Student: The target is a cupin from a Thermoprotei archaeon: MLLVDRKYIVKKFSEIPVERSSCGYRRKLLGYEEGEVASVHLVDISEAKRHYHKKTTEFYFIVKGSGEMELDGETIHVEEGDLIVIKPGCRHRAVGNMRALIIGIPPFTEEDMYYD

The starting nanobody is: DVQLVESGGGLVNPGGSLRLSCAASGRITDKTAMGWFRQAPGKEREFVVAIDWDGFTLDAVSLEGRFTISRDNAKNTVYLQINSLRPEDTAVYYCASKERGGFPFGFFPDDYDYWGQGTLVTVSS

The two are predicted to dock like this:
């Protein structure tokens, strides 16, 4: 029997569990394990440790709340509606209670997290 | 509609413990999540702890694990255990519920659908 290869993915938010992550609480809308071009996480950020990635570019879209992003030694105020694009090598830390949609291209993995 | 009634507030000494209760009635389902918030005088309402329908908990890291939520489904009641009370814990404590499991429940008050009237906890200084 041939498997049907669909050209779309639908994720029902009510079916996505919340889990503890290193920077708060996360919902994996599209995880690394699914083998797509990107990871898509919705994250309630409460306390994050400064880190960087060697492979993944991360796109932070602030869905709710406000705070600051520490970005390679600079501190930038961010608020609902802002987009922050974090390229590989950029040390970053989110400060403040924020809900962010985080897209990783290529998909984010825990093995790609580095600390100084 | 859901109705929430908090109880158990009062005056306590520093270092003490207190257990708050939140009795829920009305349209409660097995997908109802519950949370506790607090509001000190002159401050914004802040997140304390929440529990979802599967027993998974979210907590405010800044409160250092001193606040524990538990749920008794047979009584439609959630509890907030507060340990090692400090004067800065003085606040009105609010119970809140989220009726559906769709959009996230979390740190933000507007994540929640229904609210109780609050119960005052005063920690002597």
């Amino acid at each position: 029997m041939l498997l049907v290869d669909r050209k779309y993915i639908v994720k029902k938010f009510s079916e996505i569990p919340v889990e503890r992550s290193s920077c708060g609480y996360r919902r994996k809308l599209l995880g690394y394990e699914e083998g797509e071009v990107a990871s898509v996480h919705l994250v309630d950020i409460s306390e994050a440790k400064r880190h960087y990635h060697k492979k993944t570019t991360e796109f932070y879209f602030i869905v709710k709340g406000s705070g600051e992003m520490e970005l390679d030694g600079e501190t930038i105020h961010v608020e609902e509606g802002d987009l922050i694009v974090i390229k590989p090598g950029c040390r970053h830390r989110a400060v403040g209670n924020m809900r962010a949609l985080i897209i990783g291209i290529p998909p984010f993995t825990e093995e790609d997290m580095y600390y100084d | 509609d859901v109705q929430l009634v908090e109880s158990g507030g009062g005056l306590v000494n520093p270092g003490g413990s207190l257990r708050l209760s939140c009795a829920a009635s009305g349209r409660i389902t097995d997908k109802t999540a519950m949370g506790w918030f607090r509001q000190a005088p002159g401050k914004e309402r802040e997140f304390v702890v929440a529990i979802d329908w599967d027993g998974f908990t979210l907590d405010a890291v800044s409160l250092e694990g001193r606040f524990t939520i538990s749920r008794d489904n047979a009584k439609n009641t959630v509890y907030l255990q507060i340990n090692s009370l400090r004067p800065e814990d003085t606040a009105v404590y609010y119970c809140a519920s989220k009726e559906r499991g769709g959009f996230p429940f979390g740190f933000f008050p507007d994540d929640y659908d229904y609210w109780g009237q609050g119960t005052l906890v005063t920690v002597s200084s």

Tutor: All structures and binding changes here are computational predictions, not observations.

Student: Numbering each chain sequentially, what comes of changing the binder's Phe56 to Ile, Gly101 to Ser and Phe108 to Arg?

Tutor: A large predicted loss, with no reliable pose. In the starting design, Phe108 in CDR3 lies against the target's Lys64, Gly65, Asn97, Met98 and Arg99. Arginine there may be repelled by the two basic residues, though any of the substitutions could contribute.

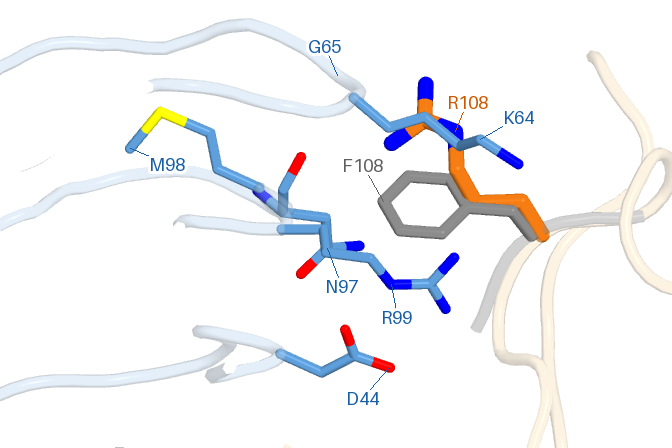
Phe108 to Arg near target Lys64 and Arg99, laid onto the earlier pose, with the old side chain gray, the new one orange and target residues blue. Throughout, dashed lines are the polar contacts of just the one model drawn; some don't hold up in repeat predictions, and the text doesn't count them.

Student: What about Phe56 to Asp alone?

Tutor: Predicted binding is essentially unchanged. This CDR2 ring rests on the target's Val18, Glu19 and Tyr25, while aspartate makes no lasting contact. The binder's Arg100 gains a hydrogen bond to the backbone of target Ser14, which may compensate. The starting design remains the running best.

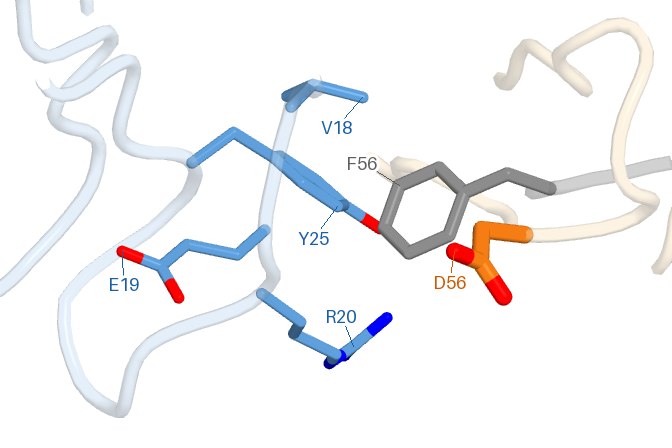
Phe56 to Asp, with target Val18, Glu19 and Tyr25.

Student: And Leu58 to Tyr, Pro104 to Glu and Phe108 to Gln?

Tutor: The predicted loss is large, and the binder cannot be placed with confidence. Originally Leu58 meets target Tyr25, and Pro104 meets target Phe13, Leu42 and Arg99. Making both 104 and 108 polar plausibly costs nonpolar packing.

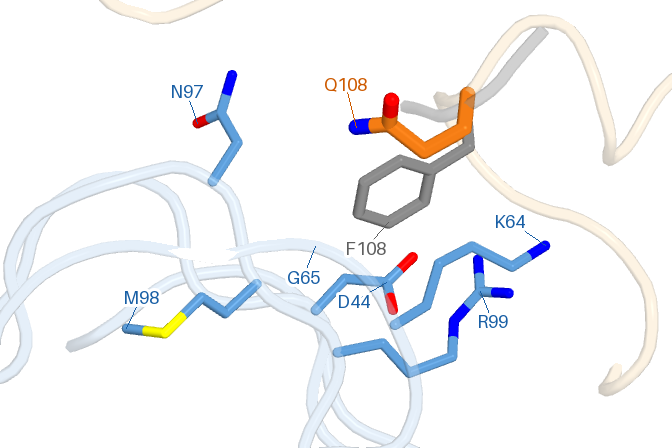
Phe108 to Gln, laid onto the earlier pose, near target Lys64, Asn97 and Arg99.

Student: Suppose Gly101 goes to Ile, Pro104 to Asp and Gly106 to Glu?

Tutor: That brings a large predicted loss, again without a dependable pose. Gly101 only grazes target Ser14, and Gly106 grazes target Asp44 and Arg99. Glycine and proline allow distinctive backbone shapes, so replacing them may distort CDR3.

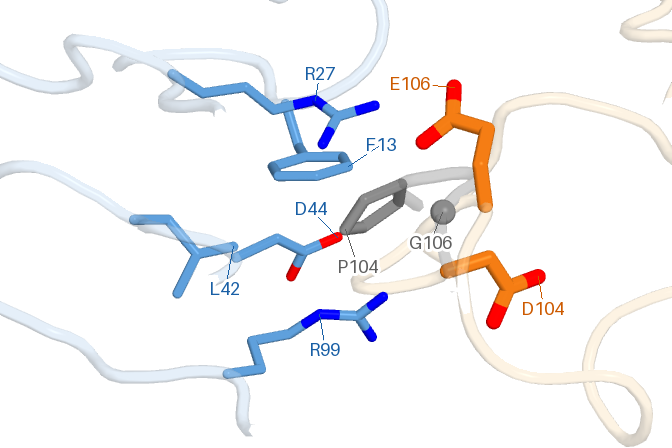
Pro104 to Asp and Gly106 to Glu, with target Phe13, Leu42, Asp44 and Arg99.

Student: How about Leu58 to Tyr, Phe108 to Met and Asp110 to Leu?

Tutor: Another large predicted loss, and the pose is uncertain. Leucine cannot form Asp110's salt bridge to target Lys64, and methionine lacks Phe108's flat face. Neither effect is separated from the substitution at 58.

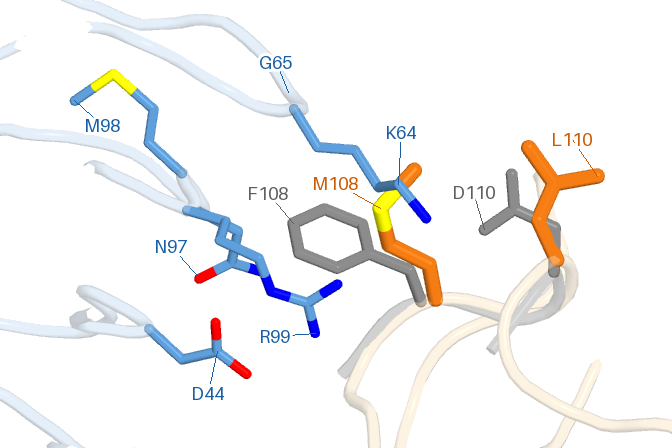
Phe108 to Met and Asp110 to Leu, laid onto the earlier pose, near target Lys64 and Arg99.

Student: What follows from Phe56 to Ile, Pro104 to Ile and Phe108 to Tyr?

Tutor: A clear predicted loss, though a smaller one. Tyrosine retains a ring for the target patch around Lys64 and Met98, but with no trustworthy pose, the contacts cannot say whether that softens the loss.

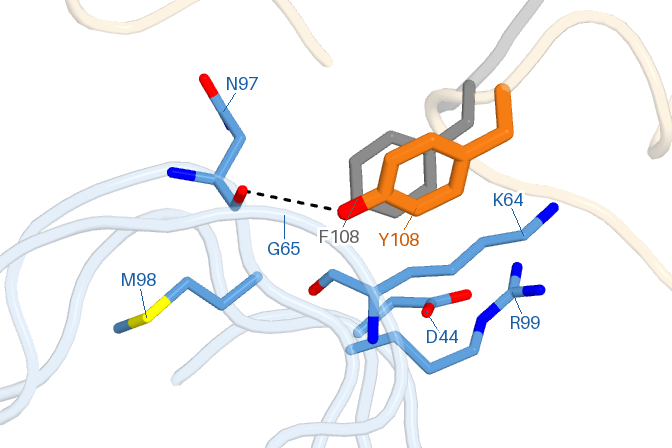
Phe108 to Tyr, with target Lys64, Asn97, Met98 and Arg99.

Student: And Asp59 to Ala?

Tutor: No real change is predicted. Asp59 hydrogen-bonds to target Tyr25 through both backbone and side chain, whereas alanine only brushes it. Elsewhere, binder Phe103 gains contact with target Phe13, and Pro104 loses target Arg99. The bonds at 59 seem dispensable, and the starting design stays the running best.

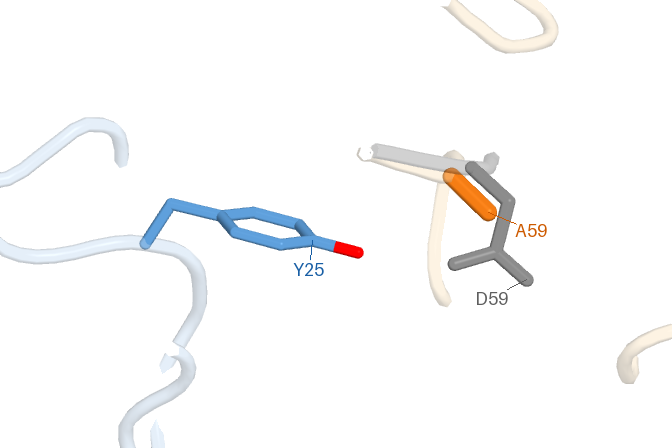
Asp59 to Ala, beside target Tyr25.

Student: What does Leu58 to Met do?

Tutor: It gives a clear predicted gain and becomes the running best. Both side chains lie against target Tyr25, but flexible methionine may fit the ring better. The binder's Asp111 also no longer sits close to target Asp44, which may ease repulsion.

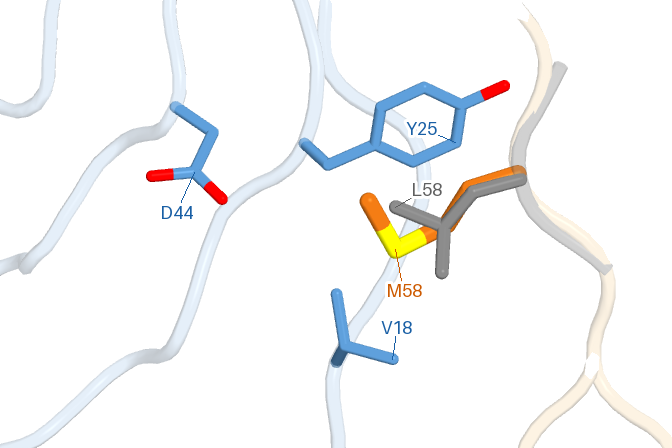
Leu58 to Met, with target Val18, Tyr25 and Asp44.

Student: Keeping Met58, what about Asp52 to Glu, Phe56 to Leu and Pro104 to Leu?

Tutor: This variant shows a clear predicted loss. Position 52 loses its faint contact with target Val18, and Leu56 keeps Val18 and Tyr25 but not Glu19. Pro104 presses on target Phe13 and Arg27 in the running best, while leucine only skims them. Binder Phe105 also loses its backbone hydrogen bond to Arg27, suggesting the loop sits less well.

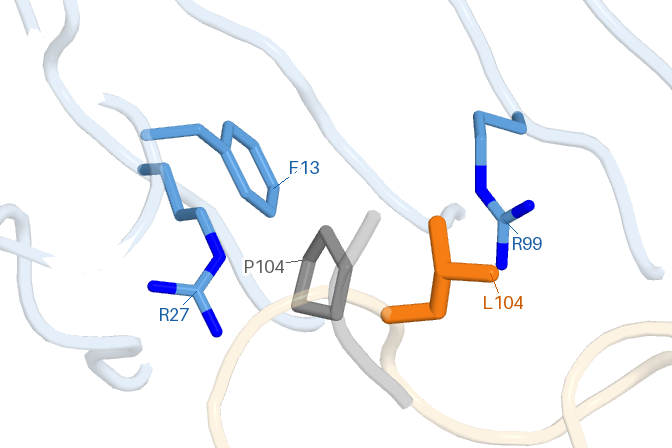
Pro104 to Leu, with target Phe13, Arg27 and Arg99.

Student: And Phe56 to Leu, Met58 to Gln and Phe105 to Trp?

Tutor: Here too there is a clear predicted loss. Gln58 still meets target Tyr25 and Trp105 keeps the backbone bond to Arg27, but Leu56 holds only Val18. Binder Pro104 slips off Arg27, and Phe108 off Asn97. The thinner packing may explain it, with no single substitution clearly responsible.

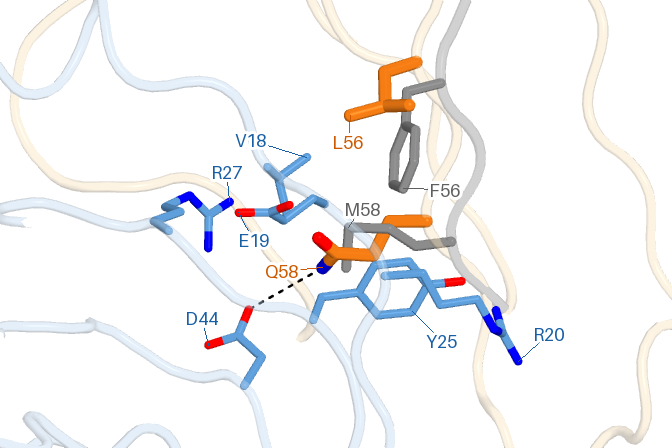
Phe56 to Leu and Met58 to Gln, with target Val18, Glu19 and Tyr25.

Student: What if Met58 goes to Tyr, Phe103 to Leu and Asp111 to Tyr?

Tutor: A large loss is predicted, and no convincing pose emerges. Tyrosine cannot replace Asp111's salt bridges to target Lys64 and Arg99, and it may be too bulky at 58. Phe103 has only light contact with target Phe13, Leu42 and Arg99 beforehand, and its share is unknown.

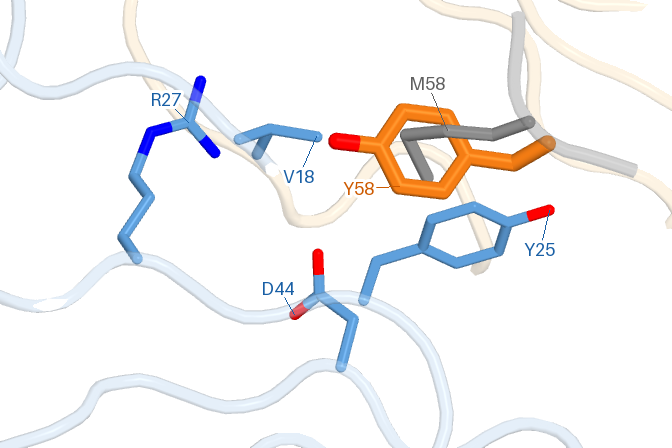
Met58 to Tyr, with target Val18, Tyr25 and Arg27.

Student: How do Asp52 to Gly, Phe107 to Gln and Asp110 to Ser fare?

Tutor: Predicted binding holds about level, so the Met58 design remains the running best. Phe107 lies on target Tyr25, Asp44 and Ser46, whereas glutamine hydrogen-bonds to the Ile45 backbone and rests on Asn97. Ser110 swaps the salt bridge to target Lys64 for a hydrogen bond, and Gly52 makes no stable contact. The new polar contacts may offset what is given up.

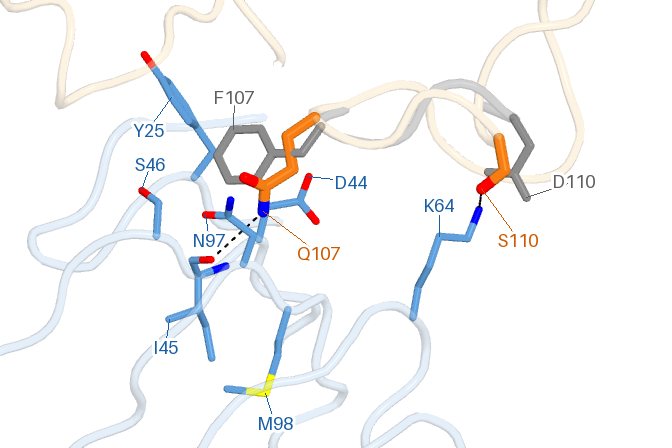
Phe107 to Gln and Asp110 to Ser, with target Tyr25, Ile45, Lys64 and Asn97.

Student: What about Phe56 to Leu, Asp59 to Glu and Phe105 to Ala?

Tutor: Together they yield a clear predicted gain, and all carry into the new running best. Leu56 covers target Val18, Glu19 and Tyr25, while Glu59 and Ala105 keep their backbone bonds to Tyr25 and Arg27 respectively. Binder Asp52 now settles on Val18, Arg100 packs against Ser14, and Pro104 adds a backbone bond to Arg99. The loops may sit more snugly, but Leu56 also appears in losing variants, so the credit belongs to the combination.

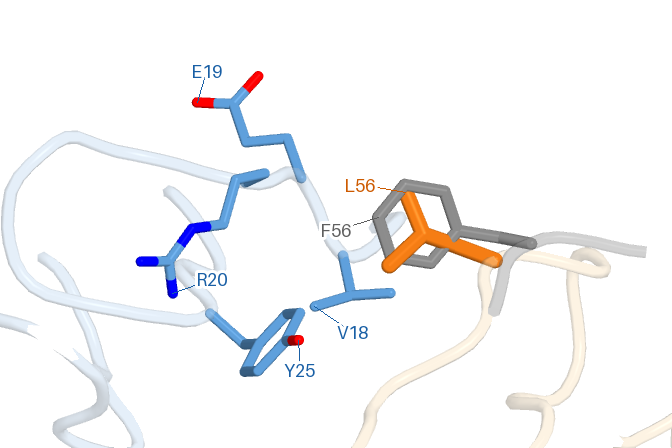
Phe56 to Leu, with target Val18, Glu19 and Tyr25.

Student: From there, what does Phe107 to His do?

Tutor: It causes a large predicted loss. Histidine keeps target Asp44 but loses Tyr25 and Ser46. Binder Arg100 loses its bond to the Ser14 backbone, although Trp53 picks up target Glu15. Histidine apparently gives up phenylalanine's packing without finding the substitute hydrogen bond that glutamine makes.

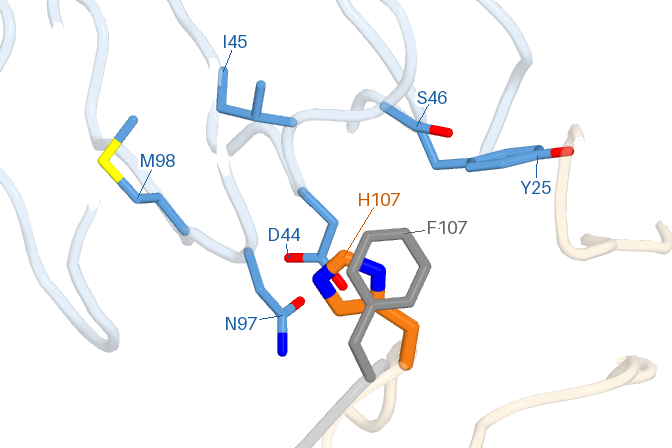
Phe107 to His, with target Tyr25, Asp44 and Ser46.

Student: And Pro104 to Tyr, with Phe107 back in place?

Tutor: The result is a large predicted loss. Tyrosine still meets target Phe13 and Arg27 but loses Leu42 and the backbone bond to Arg99. Binder Arg100 leaves Ser14 and Phe103 leaves Phe13, while Asp111 again nears target Asp44. Phe107 adds contacts with target Ile45 and Asn97, evidently too little to compensate. Compact, rigid proline probably helps seat the loop.

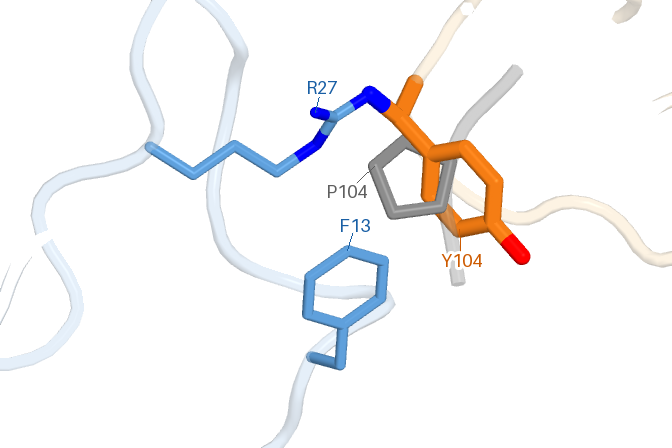
Pro104 to Tyr, with the old binder laid onto the new pose, beside target Phe13 and Arg27.

Student: Which design is best overall?

Tutor: The one carrying Phe56 to Leu, Leu58 to Met, Asp59 to Glu and Phe105 to Ala. It shows a large predicted gain over the start, with moderate confidence in its interface.

Its sequence is: DVQLVESGGGLVNPGGSLRLSCAASGRITDKTAMGWFRQAPGKEREFVVAIDWDGLTMEAVSLEGRFTISRDNAKNTVYLQINSLRPEDTAVYYCASKERGGFPAGFFPDDYDYWGQGTLVTVSS

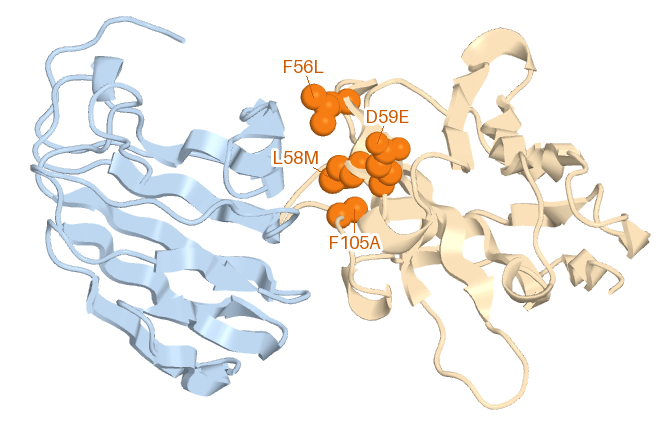
The final complex, with the target pale blue, the binder pale orange and side chains that differ from the start as orange spheres.

Student: So what does this target want from a binder?

Tutor: The predictions favor a CDR3 with Pro104 against target Phe13, Arg27 and Leu42, Phe107 across Tyr25, Asp44 and Ser46, and Phe108 on the patch from Lys64 and Gly65 to Asn97, Met98 and Arg99. Every variant replacing Phe108 fares worse, though none changes it alone. Acidic residues at 110 and 111 suit target Lys64 and Arg99, and one combination tolerates Ser110 and Gln107. Position 105 bonds to Arg27 through its backbone, so alanine suffices.

In CDR2, they favor methionine at 58 against target Tyr25, while 56 and 59 are more forgiving, with leucine and glutamate in the best combination. Avoid histidine at 107 and replacing Pro104, and be wary of tyrosine at 58, nonpolar or aromatic replacements for the acidic pair, and swapping out the CDR3 glycines, which appear only in losing combinations.